Interviewer: Which surface of the target, a DUF4369 domain-containing protein from Bacteria division WOR-3, does this minibinder cover?

Designer: A helical face, with neighbouring loops and strands. Every structure and binding outcome here is computed, and none is measured.

Interviewer: The target is: MNVLMLLLLCTRLELFFLKDSPDLMVRITSEVKSDRVQLYYSFKGTDWDTMNLSANNNVFEARIKAPDKFKLIGAYFAYPDGVIDDNKGELYLHEISISPRMILPFSLSQLEVMVDQAKSKITKHTHVDEAVMLLDYVDEMLGELPYVENTMIELNRNIIRSNIENLRQILK

The starting binder is: DDEIKEELRELKSEVKKILRKAEREIEYFEEATRHMEPAARGKNPPYQILMRIIFIAKVTLNSIDIALELLD

Structure prediction before any mutation:
Amino acid sequence: MNVLMLLLLCTRLELFFLKDSPDLMVRITSEVKSDRVQLYYSFKGTDWDTMNLSANNNVFEARIKAPDKFKLIGAYFAYPDGVIDDNKGELYLHEISISPRMILPFSLSQLEVMVDQAKSKITKHTHVDEAVMLLDYVDEMLGELPYVENTMIELNRNIIRSNIENLRQILK
Amino acid sequence: DDEIKEELRELKSEVKKILRKAEREIEYFEEATRHMEPAARGKNPPYQILMRIIFIAKVTLNSIDIALELLD
């Protein structure tokens, strides 16, 4: 695998924990030449903060102060000409792992898989307790999910919630 | 019974076609409006209509899947 293919596999926005710190580092690698970007980030729902970043060797870095507890962070960024990079409407989502403590890329498709697993268990009347645990976990993650109103991420959040409600009705 | 299951599979196929078309149209719209803030883009009536279609399609597909599993 050559260097170009590795670059094509890397996400344009990365998040990681700083050594010996509760803070996050964001790194944006621009595919377009730009001196600056504006970063938008949220740890919950529609509560967005912004930050202006300047380039250093085509890389934008910034330190983000995180809340004491969070499960997810969402981010997107804009170029000075107003072009938005929101990961094709999915946002740059990351989740927190606790053993070991890491920050990992995340997508709503991961929650959709869990709902599908719960659906299979419920419709086959097998491992229903595990299905309920999966639905409860997905509900919790959706409650924390960063999103922007009137966007595909909000729509997909609402779809997953509707599908969960349908499954819970079957269990009653 | 087998007739109801076949009708549901045909319906599933037709709903999937509608879903894929709506998803493609949203992607096209998003590319054309990449300078707009996401929330402002989302208030546009054509975009709202497509989102509603996608919502209905995906919820319907889930319900069809449940029905097919229960009929097995």

In binder helix 3, Gln48 grazes target Asn150, Val59 grazes the patch around target Ile159, and Leu70 rests on target Thr123. Which way does p.Gln48Glu + p.Val59Ala + p.Leu70Met move binding?

Designer: Sharply downward, in the prediction. All three positions lack steady contacts afterwards, so the blame may be shared. The start remains our baseline, the design each variant builds on until one beats it.

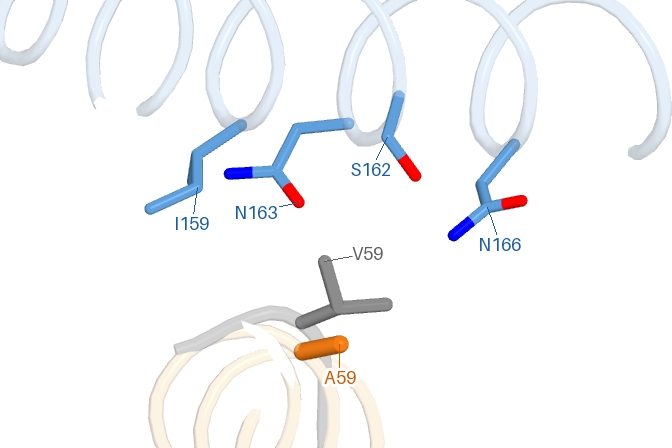
Mutation p.Val59Ala, old side chain gray and new orange, with target Ile159, Ser162, Asn163 and Asn166 in blue. Each close-up shows one of several predicted models, with close polar atoms joined by dashes; a bond that most other predictions lack is treated as absent in the text.

Interviewer: Binder loop residue Met36 brushes target Ile84, and binder Asn62, in helix 3, hydrogen-bonds to target Lys119 and Asn163. Does p.Met36Gln + p.Val59Thr + p.Asn62Leu stick better?

Designer: Yes, predicted binding improves, making this the baseline. Binder Gln36 and Thr59 make only glancing contact, while Leu62 packs against both former partners, perhaps suiting the lysine's hydrocarbon stem. Binder Ser63 gains a hydrogen bond to target Asn166, and binder Glu69 a salt bridge to target Lys119.

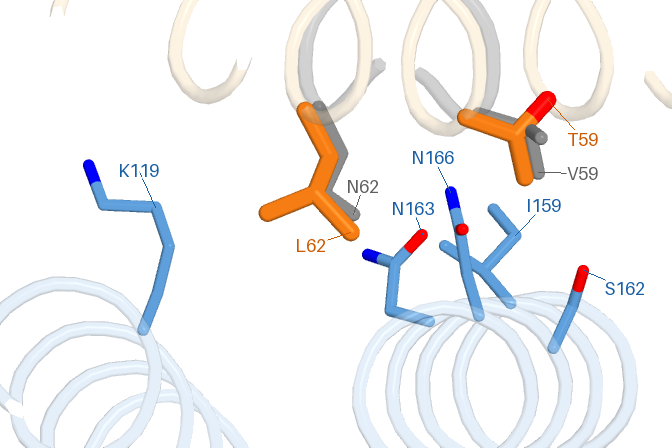
Mutations p.Asn62Leu + p.Val59Thr beside target Lys119, Ile159 and Asn163.

Interviewer: Binder Ile26, in helix 1, leans on target Met152, which binder Tyr47 skims. Is p.Ile26Leu + p.Tyr47Gln + p.Leu62Val weaker or stronger?

Designer: Much weaker, as modelled. Binder Leu26 keeps its contact, but Gln47 has no steady partner, and both Val62 and Glu69 lose target Lys119. Valine may lack the reach.

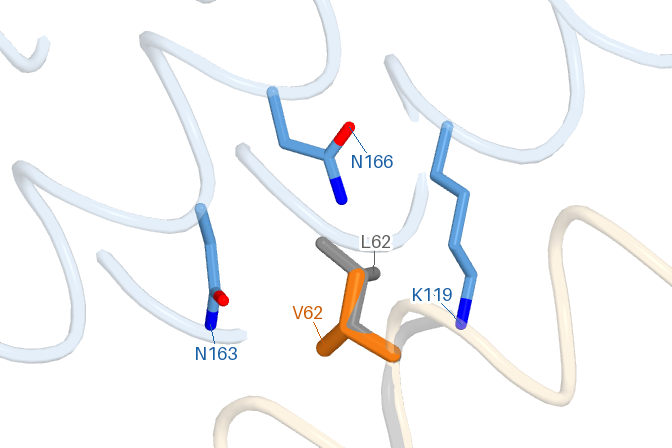
Mutation p.Leu62Val beside target Lys119, Asn163 and Asn166.

Interviewer: Binder Gly42, in helix 2, grazes target Asn150, and binder Ile54 sits against target Met152 and Leu155. Is p.Gly42Ala + p.Ile54Met a help or a hindrance?

Designer: A large predicted hindrance. No reliable bound arrangement emerges, so contacts cannot explain it.

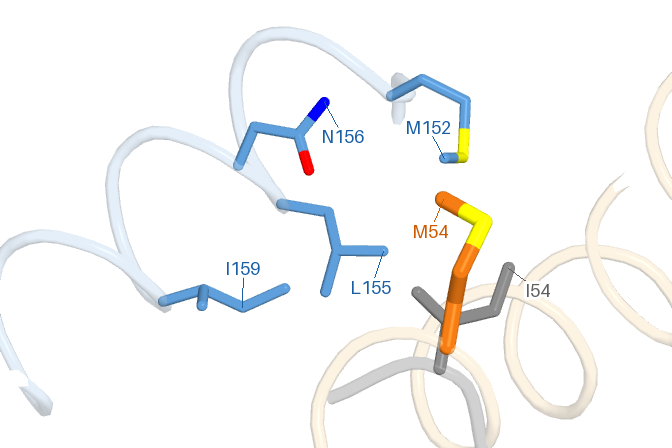
Mutation p.Ile54Met, overlaid on the earlier pose, with target Met152 and Leu155.

Interviewer: Binder Pro38 touches target Ile84; binder Phe55 covers target Leu155, Asn158, Ile159 and Ser162; binder Glu69 holds target Lys119 and Thr123. Which direction for p.Pro38Leu + p.Phe55Tyr + p.Glu69Asp?

Designer: No real change is predicted, so the baseline stays. Leucine reaches more of the target, tyrosine hydrogen-bonds to target Ser162, and aspartate keeps both partners. Losing binder Ser63's hydrogen bond may offset the gains.

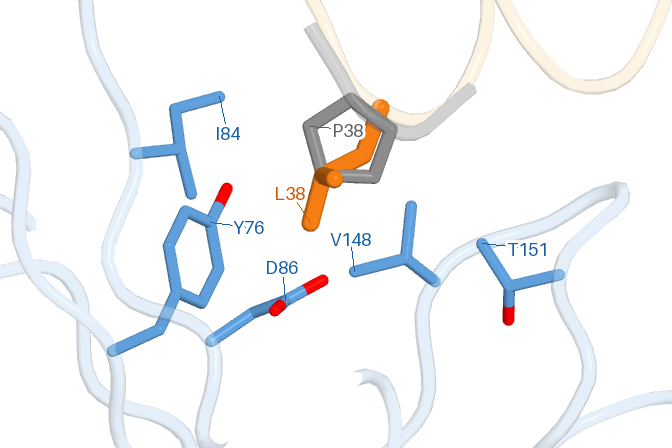
Mutation p.Pro38Leu among target Tyr76, Ile84, Asp86 and Val148.

Interviewer: In the binder's loop, Arg34 touches target Val83 and shares a backbone hydrogen bond with target Ile84, which binder Glu37 brushes. Does p.Ile26Pro + p.Arg34Ala + p.Glu37Gly improve binding?

Designer: No, predicted binding is far worse. The backbone bond survives, but the packing on target Val83 and Met152 from positions 34 and 26 goes. Proline may also distort helix 1.

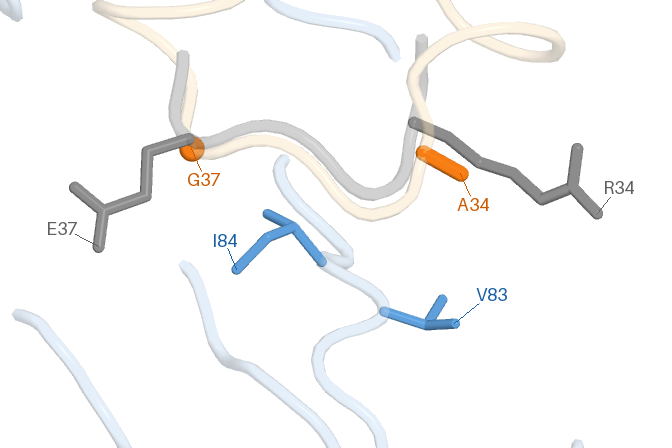
Mutations p.Arg34Ala + p.Glu37Gly beside target Val83 and Ile84.

Interviewer: Binder Ala39 and Lys43, in helix 2, skim the target loop around Asn150. Weaker or stronger with p.Ala39His + p.Lys43Phe + p.Leu62His?

Designer: Much weaker is the expectation, with no trustworthy placement. Added bulk by that loop, or polarity at 62, could be responsible.

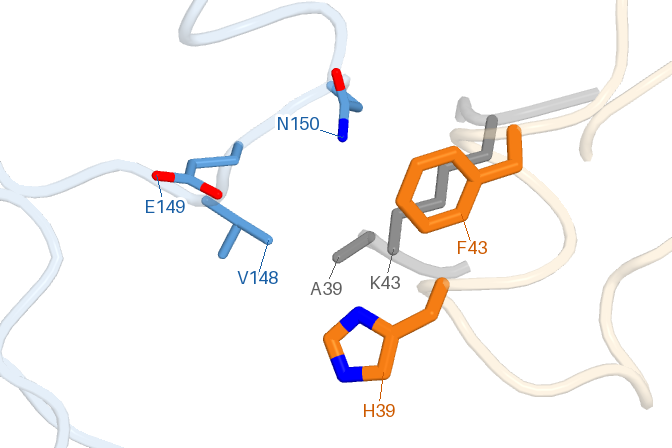
Mutations p.Lys43Phe + p.Ala39His, overlaid on the earlier pose, with target Val148, Glu149 and Asn150.

Interviewer: Binder Arg41 forms a salt bridge with target Asp86, as binder Glu69 does with target Lys119. Your verdict on p.Arg41Glu + p.Glu69His?

Designer: A major hindrance, as computed, and the docking is uncertain. Both charge pairs are presumably lost, and glutamate could repel target Asp86.

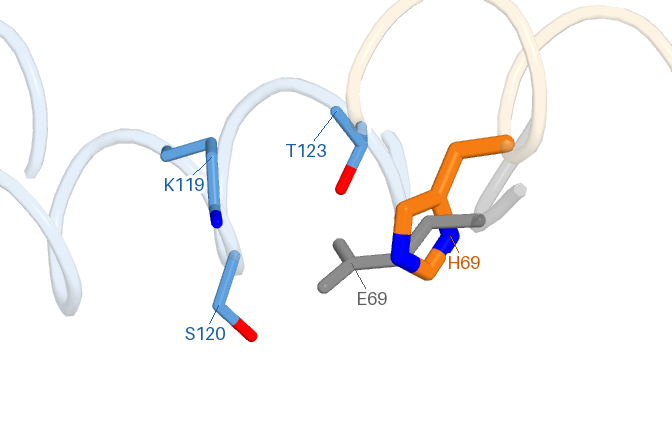
Mutation p.Glu69His beside target Lys119, Ser120 and Thr123.

Interviewer: Binder Leu62 meets target Lys119 and Asn163; binder Ile66 meets target Lys119, Thr123, Leu167 and Ile170. Where does p.Leu62Phe + p.Ile66Val take binding?

Designer: Upward in the prediction, giving a new baseline. The ring spreads across target Val115, Lys119, Asn163, Asn166 and Leu167, while valine keeps only Lys119. The smaller neighbour, one helical turn away, may make room for the ring.

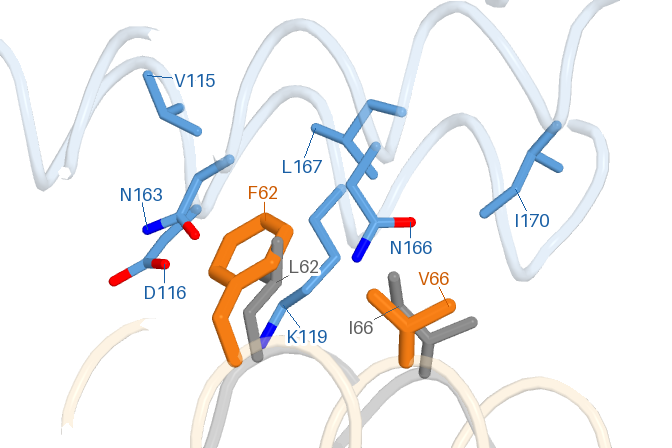
Mutations p.Leu62Phe + p.Ile66Val among target Val115, Lys119, Asn163 and Leu167.

Interviewer: Binder Tyr47 skims target Asn150 through Met152, and binder Lys58 lies on target Ile159. Does p.Tyr47Phe + p.Lys58Phe stick better?

Designer: No, modelled binding stays about level, and neither is kept. Binder Phe47 has no steady contact, while Phe58 meets the same isoleucine, perhaps merely replacing lysine's hydrocarbon stem.

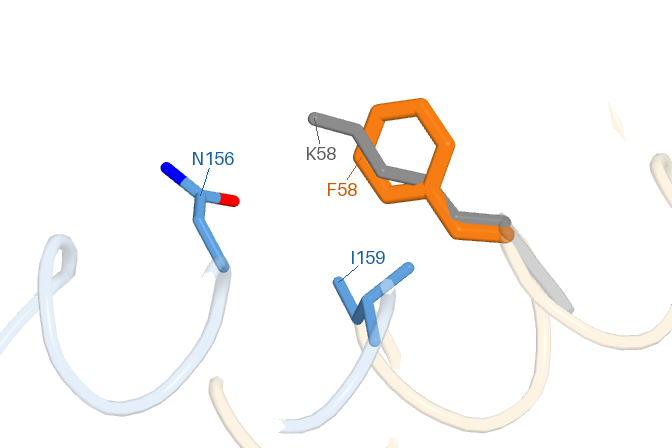
Mutation p.Lys58Phe beside target Asn156 and Ile159.

Interviewer: Binder Arg34 has its backbone bond, Glu37 brushes target Tyr40 and Ile84, and binder Phe62 covers its broad patch. Is p.Arg34Gln + p.Glu37Arg + p.Phe62Glu weaker or stronger?

Designer: Far weaker, by prediction, without a dependable complex. Putting a charge on that partly nonpolar patch is one plausible cost.

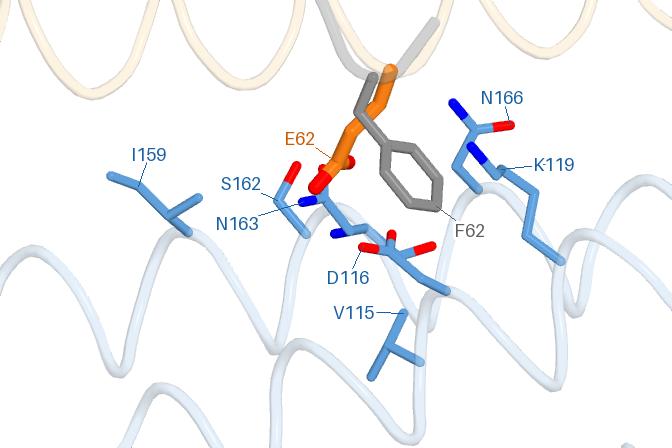
Mutation p.Phe62Glu, overlaid on the earlier pose, with target Val115, Asp116, Lys119 and Asn163.

Interviewer: Binder loop residue His35 lies against target Gly82 and Val83. Does p.Ile26Val + p.His35Phe + p.Glu37Ile help or hinder?

Designer: Neither, really, as modelled, so the baseline stands. Phenylalanine adds target Asp81, valine only grazes target Met152, and isoleucine stays peripheral. Small gains and losses may cancel.

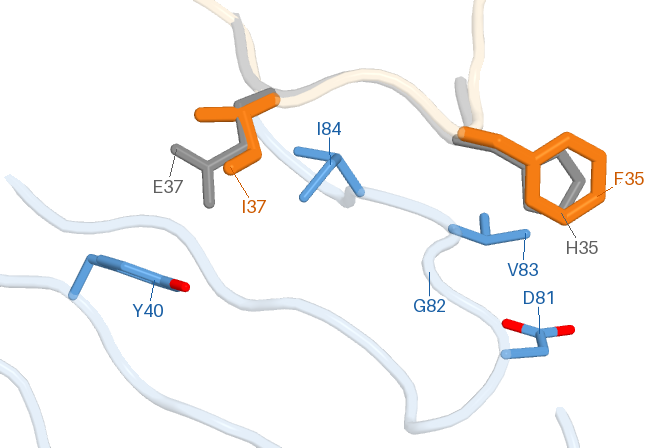
Mutations p.His35Phe + p.Glu37Ile beside target Asp81, Gly82, Val83 and Ile84.

Interviewer: Binder Arg41 pairs with target Asp86, while binder Phe55 and Phe62 lie on the helical face. Which direction for p.Arg41Leu + p.Phe55Tyr + p.Phe62Thr?

Designer: Predicted binding deteriorates steeply, leaving no credible placement. Tyrosine is tolerated in an earlier combination, so suspicion falls on removing the charge or the ring at 62.

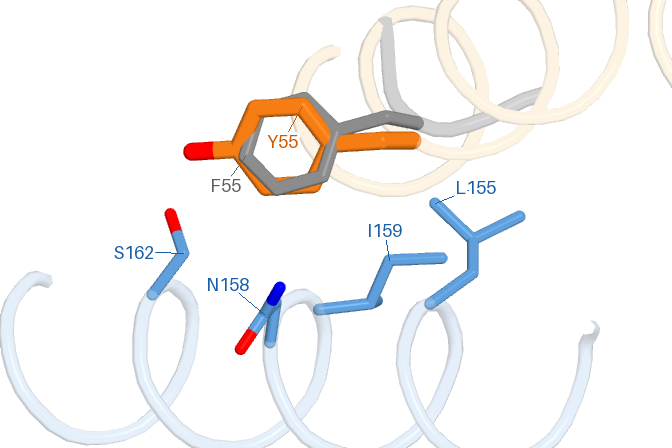
Mutation p.Phe55Tyr, overlaid on the earlier pose, with target Leu155, Asn158, Ile159 and Ser162.

Interviewer: Binder Phe62 and Val66 share target Lys119. Does p.Phe62Tyr + p.Val66Tyr improve binding?

Designer: No, it is computed to be much worse, with the pose unresolved. Two large rings may crowd each other, or the hydroxyl at 62 may fit poorly.

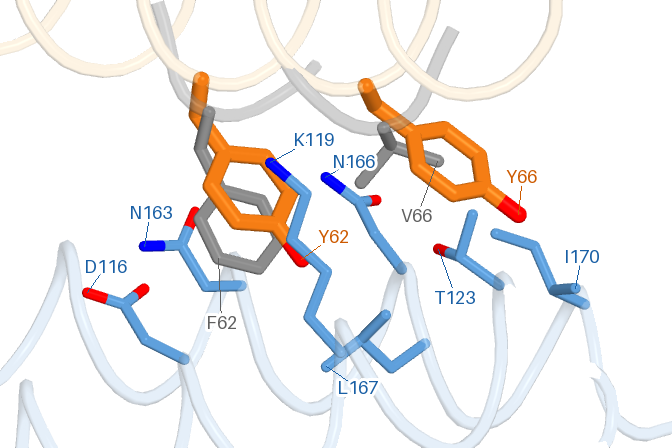
Mutations p.Phe62Tyr + p.Val66Tyr among target Lys119, Asn163, Leu167 and Ile170.

Interviewer: Binder Ala40, in helix 2, has no steady partner, whereas His35 and Glu69 still have theirs. Weaker or stronger with p.His35Gly + p.Ala40Glu + p.Glu69Asp?

Designer: Roughly equal in the prediction, so none carries forward. Binder Gly35 loses most contact, Arg34 loses its backbone bond, and Glu40 stays free. Aspartate preserves the salt bridge to target Lys119, which may matter more.

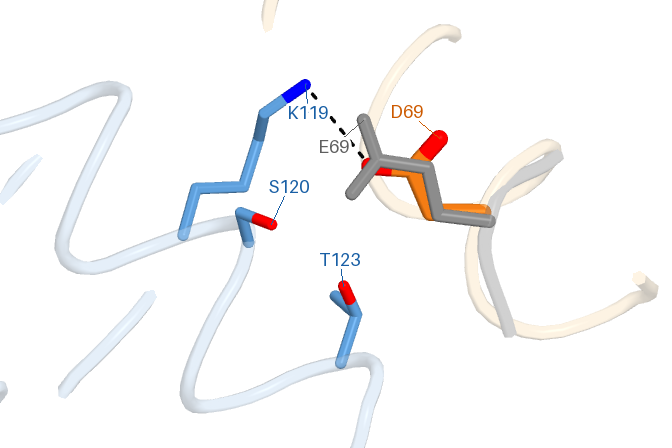
Mutation p.Glu69Asp beside target Lys119, Ser120 and Thr123.

Interviewer: Binder Lys58 and Thr59 both press on target Ile159. Your verdict on p.Lys58Phe + p.Thr59Asn?

Designer: A predicted hindrance. Phenylalanine keeps that contact, while asparagine trades it for a hydrogen bond to target Ser162. Since p.Lys58Phe appears in a neutral variant, that trade is the likelier cause, though it is not isolated.

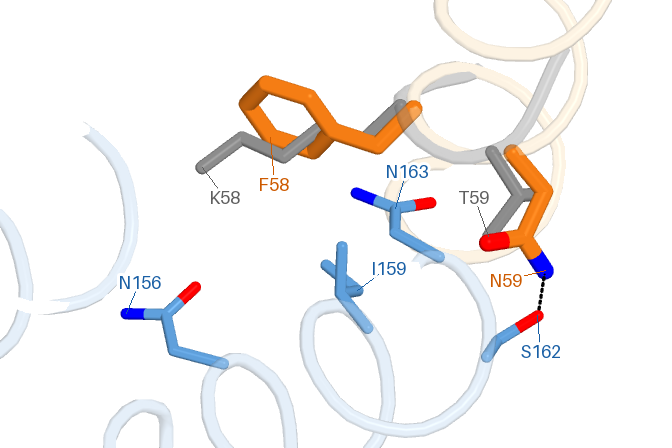
Mutations p.Thr59Asn + p.Lys58Phe beside target Ile159 and Ser162.

Interviewer: Binder Gln36 brushes target Ile84, and binder Ala39 skims target Val148 through Thr151. Which way does p.Gln36Trp + p.Ala39Arg move binding?

Designer: Neither way, as modelled. Tryptophan stays marginal. The new arginine forms a salt bridge with target Glu149, but binder Arg41 loses its own, possibly an even exchange.

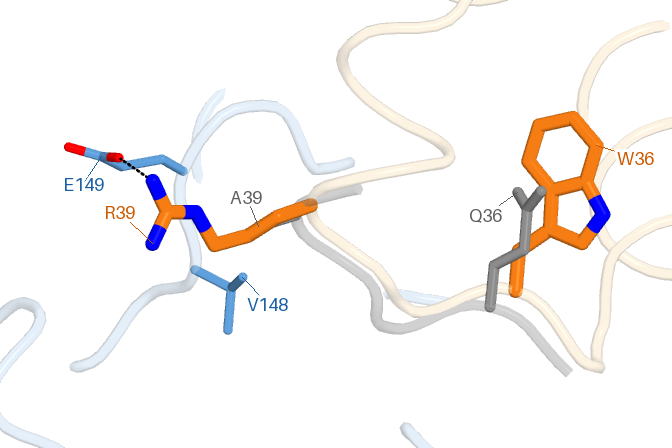
Mutations p.Ala39Arg + p.Gln36Trp beside target Val148 and Glu149.

Interviewer: Which design comes out best?

Designer: The one carrying p.Met36Gln + p.Val59Thr + p.Asn62Phe + p.Ile66Val. It is predicted to bind far better than the start, with a confidently modelled interface.

Its sequence is: DDEIKEELRELKSEVKKILRKAEREIEYFEEATRHQEPAARGKNPPYQILMRIIFIAKTTLFSIDVALELLD

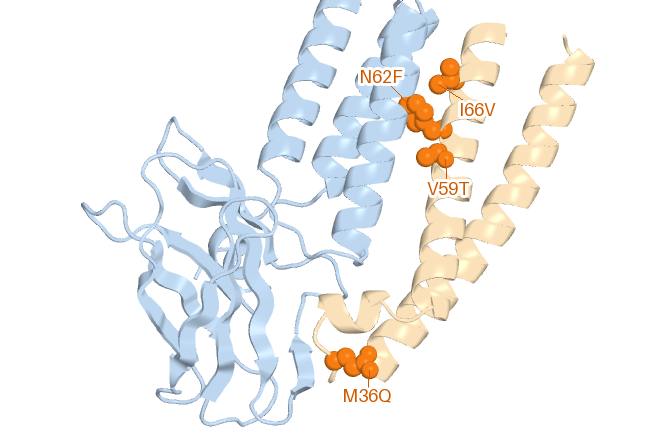
The final complex, target pale blue and binder pale orange, with side chains that differ from the start as orange spheres.

Interviewer: What does this target want from a binder?

Designer: The predictions favor a largely nonpolar face on helix 3: binder Met51, Ile54 and Phe55 around target Leu155, and binder Lys58 and Thr59 against target Ile159. They favor phenylalanine at binder position 62 beside a compact valine at 66. Charge pairs flank that packing, with binder Arg41 facing target Asp86 and an acidic residue at 69 facing target Lys119.

They disfavor variants with short or polar side chains at 62, paired tyrosines at 62 and 66, proline at 26, or both salt bridges removed. Extra contacts from binder positions 35 to 39 bring no net predicted gain. Because the mutations always come in groups, each single-position preference remains an inference.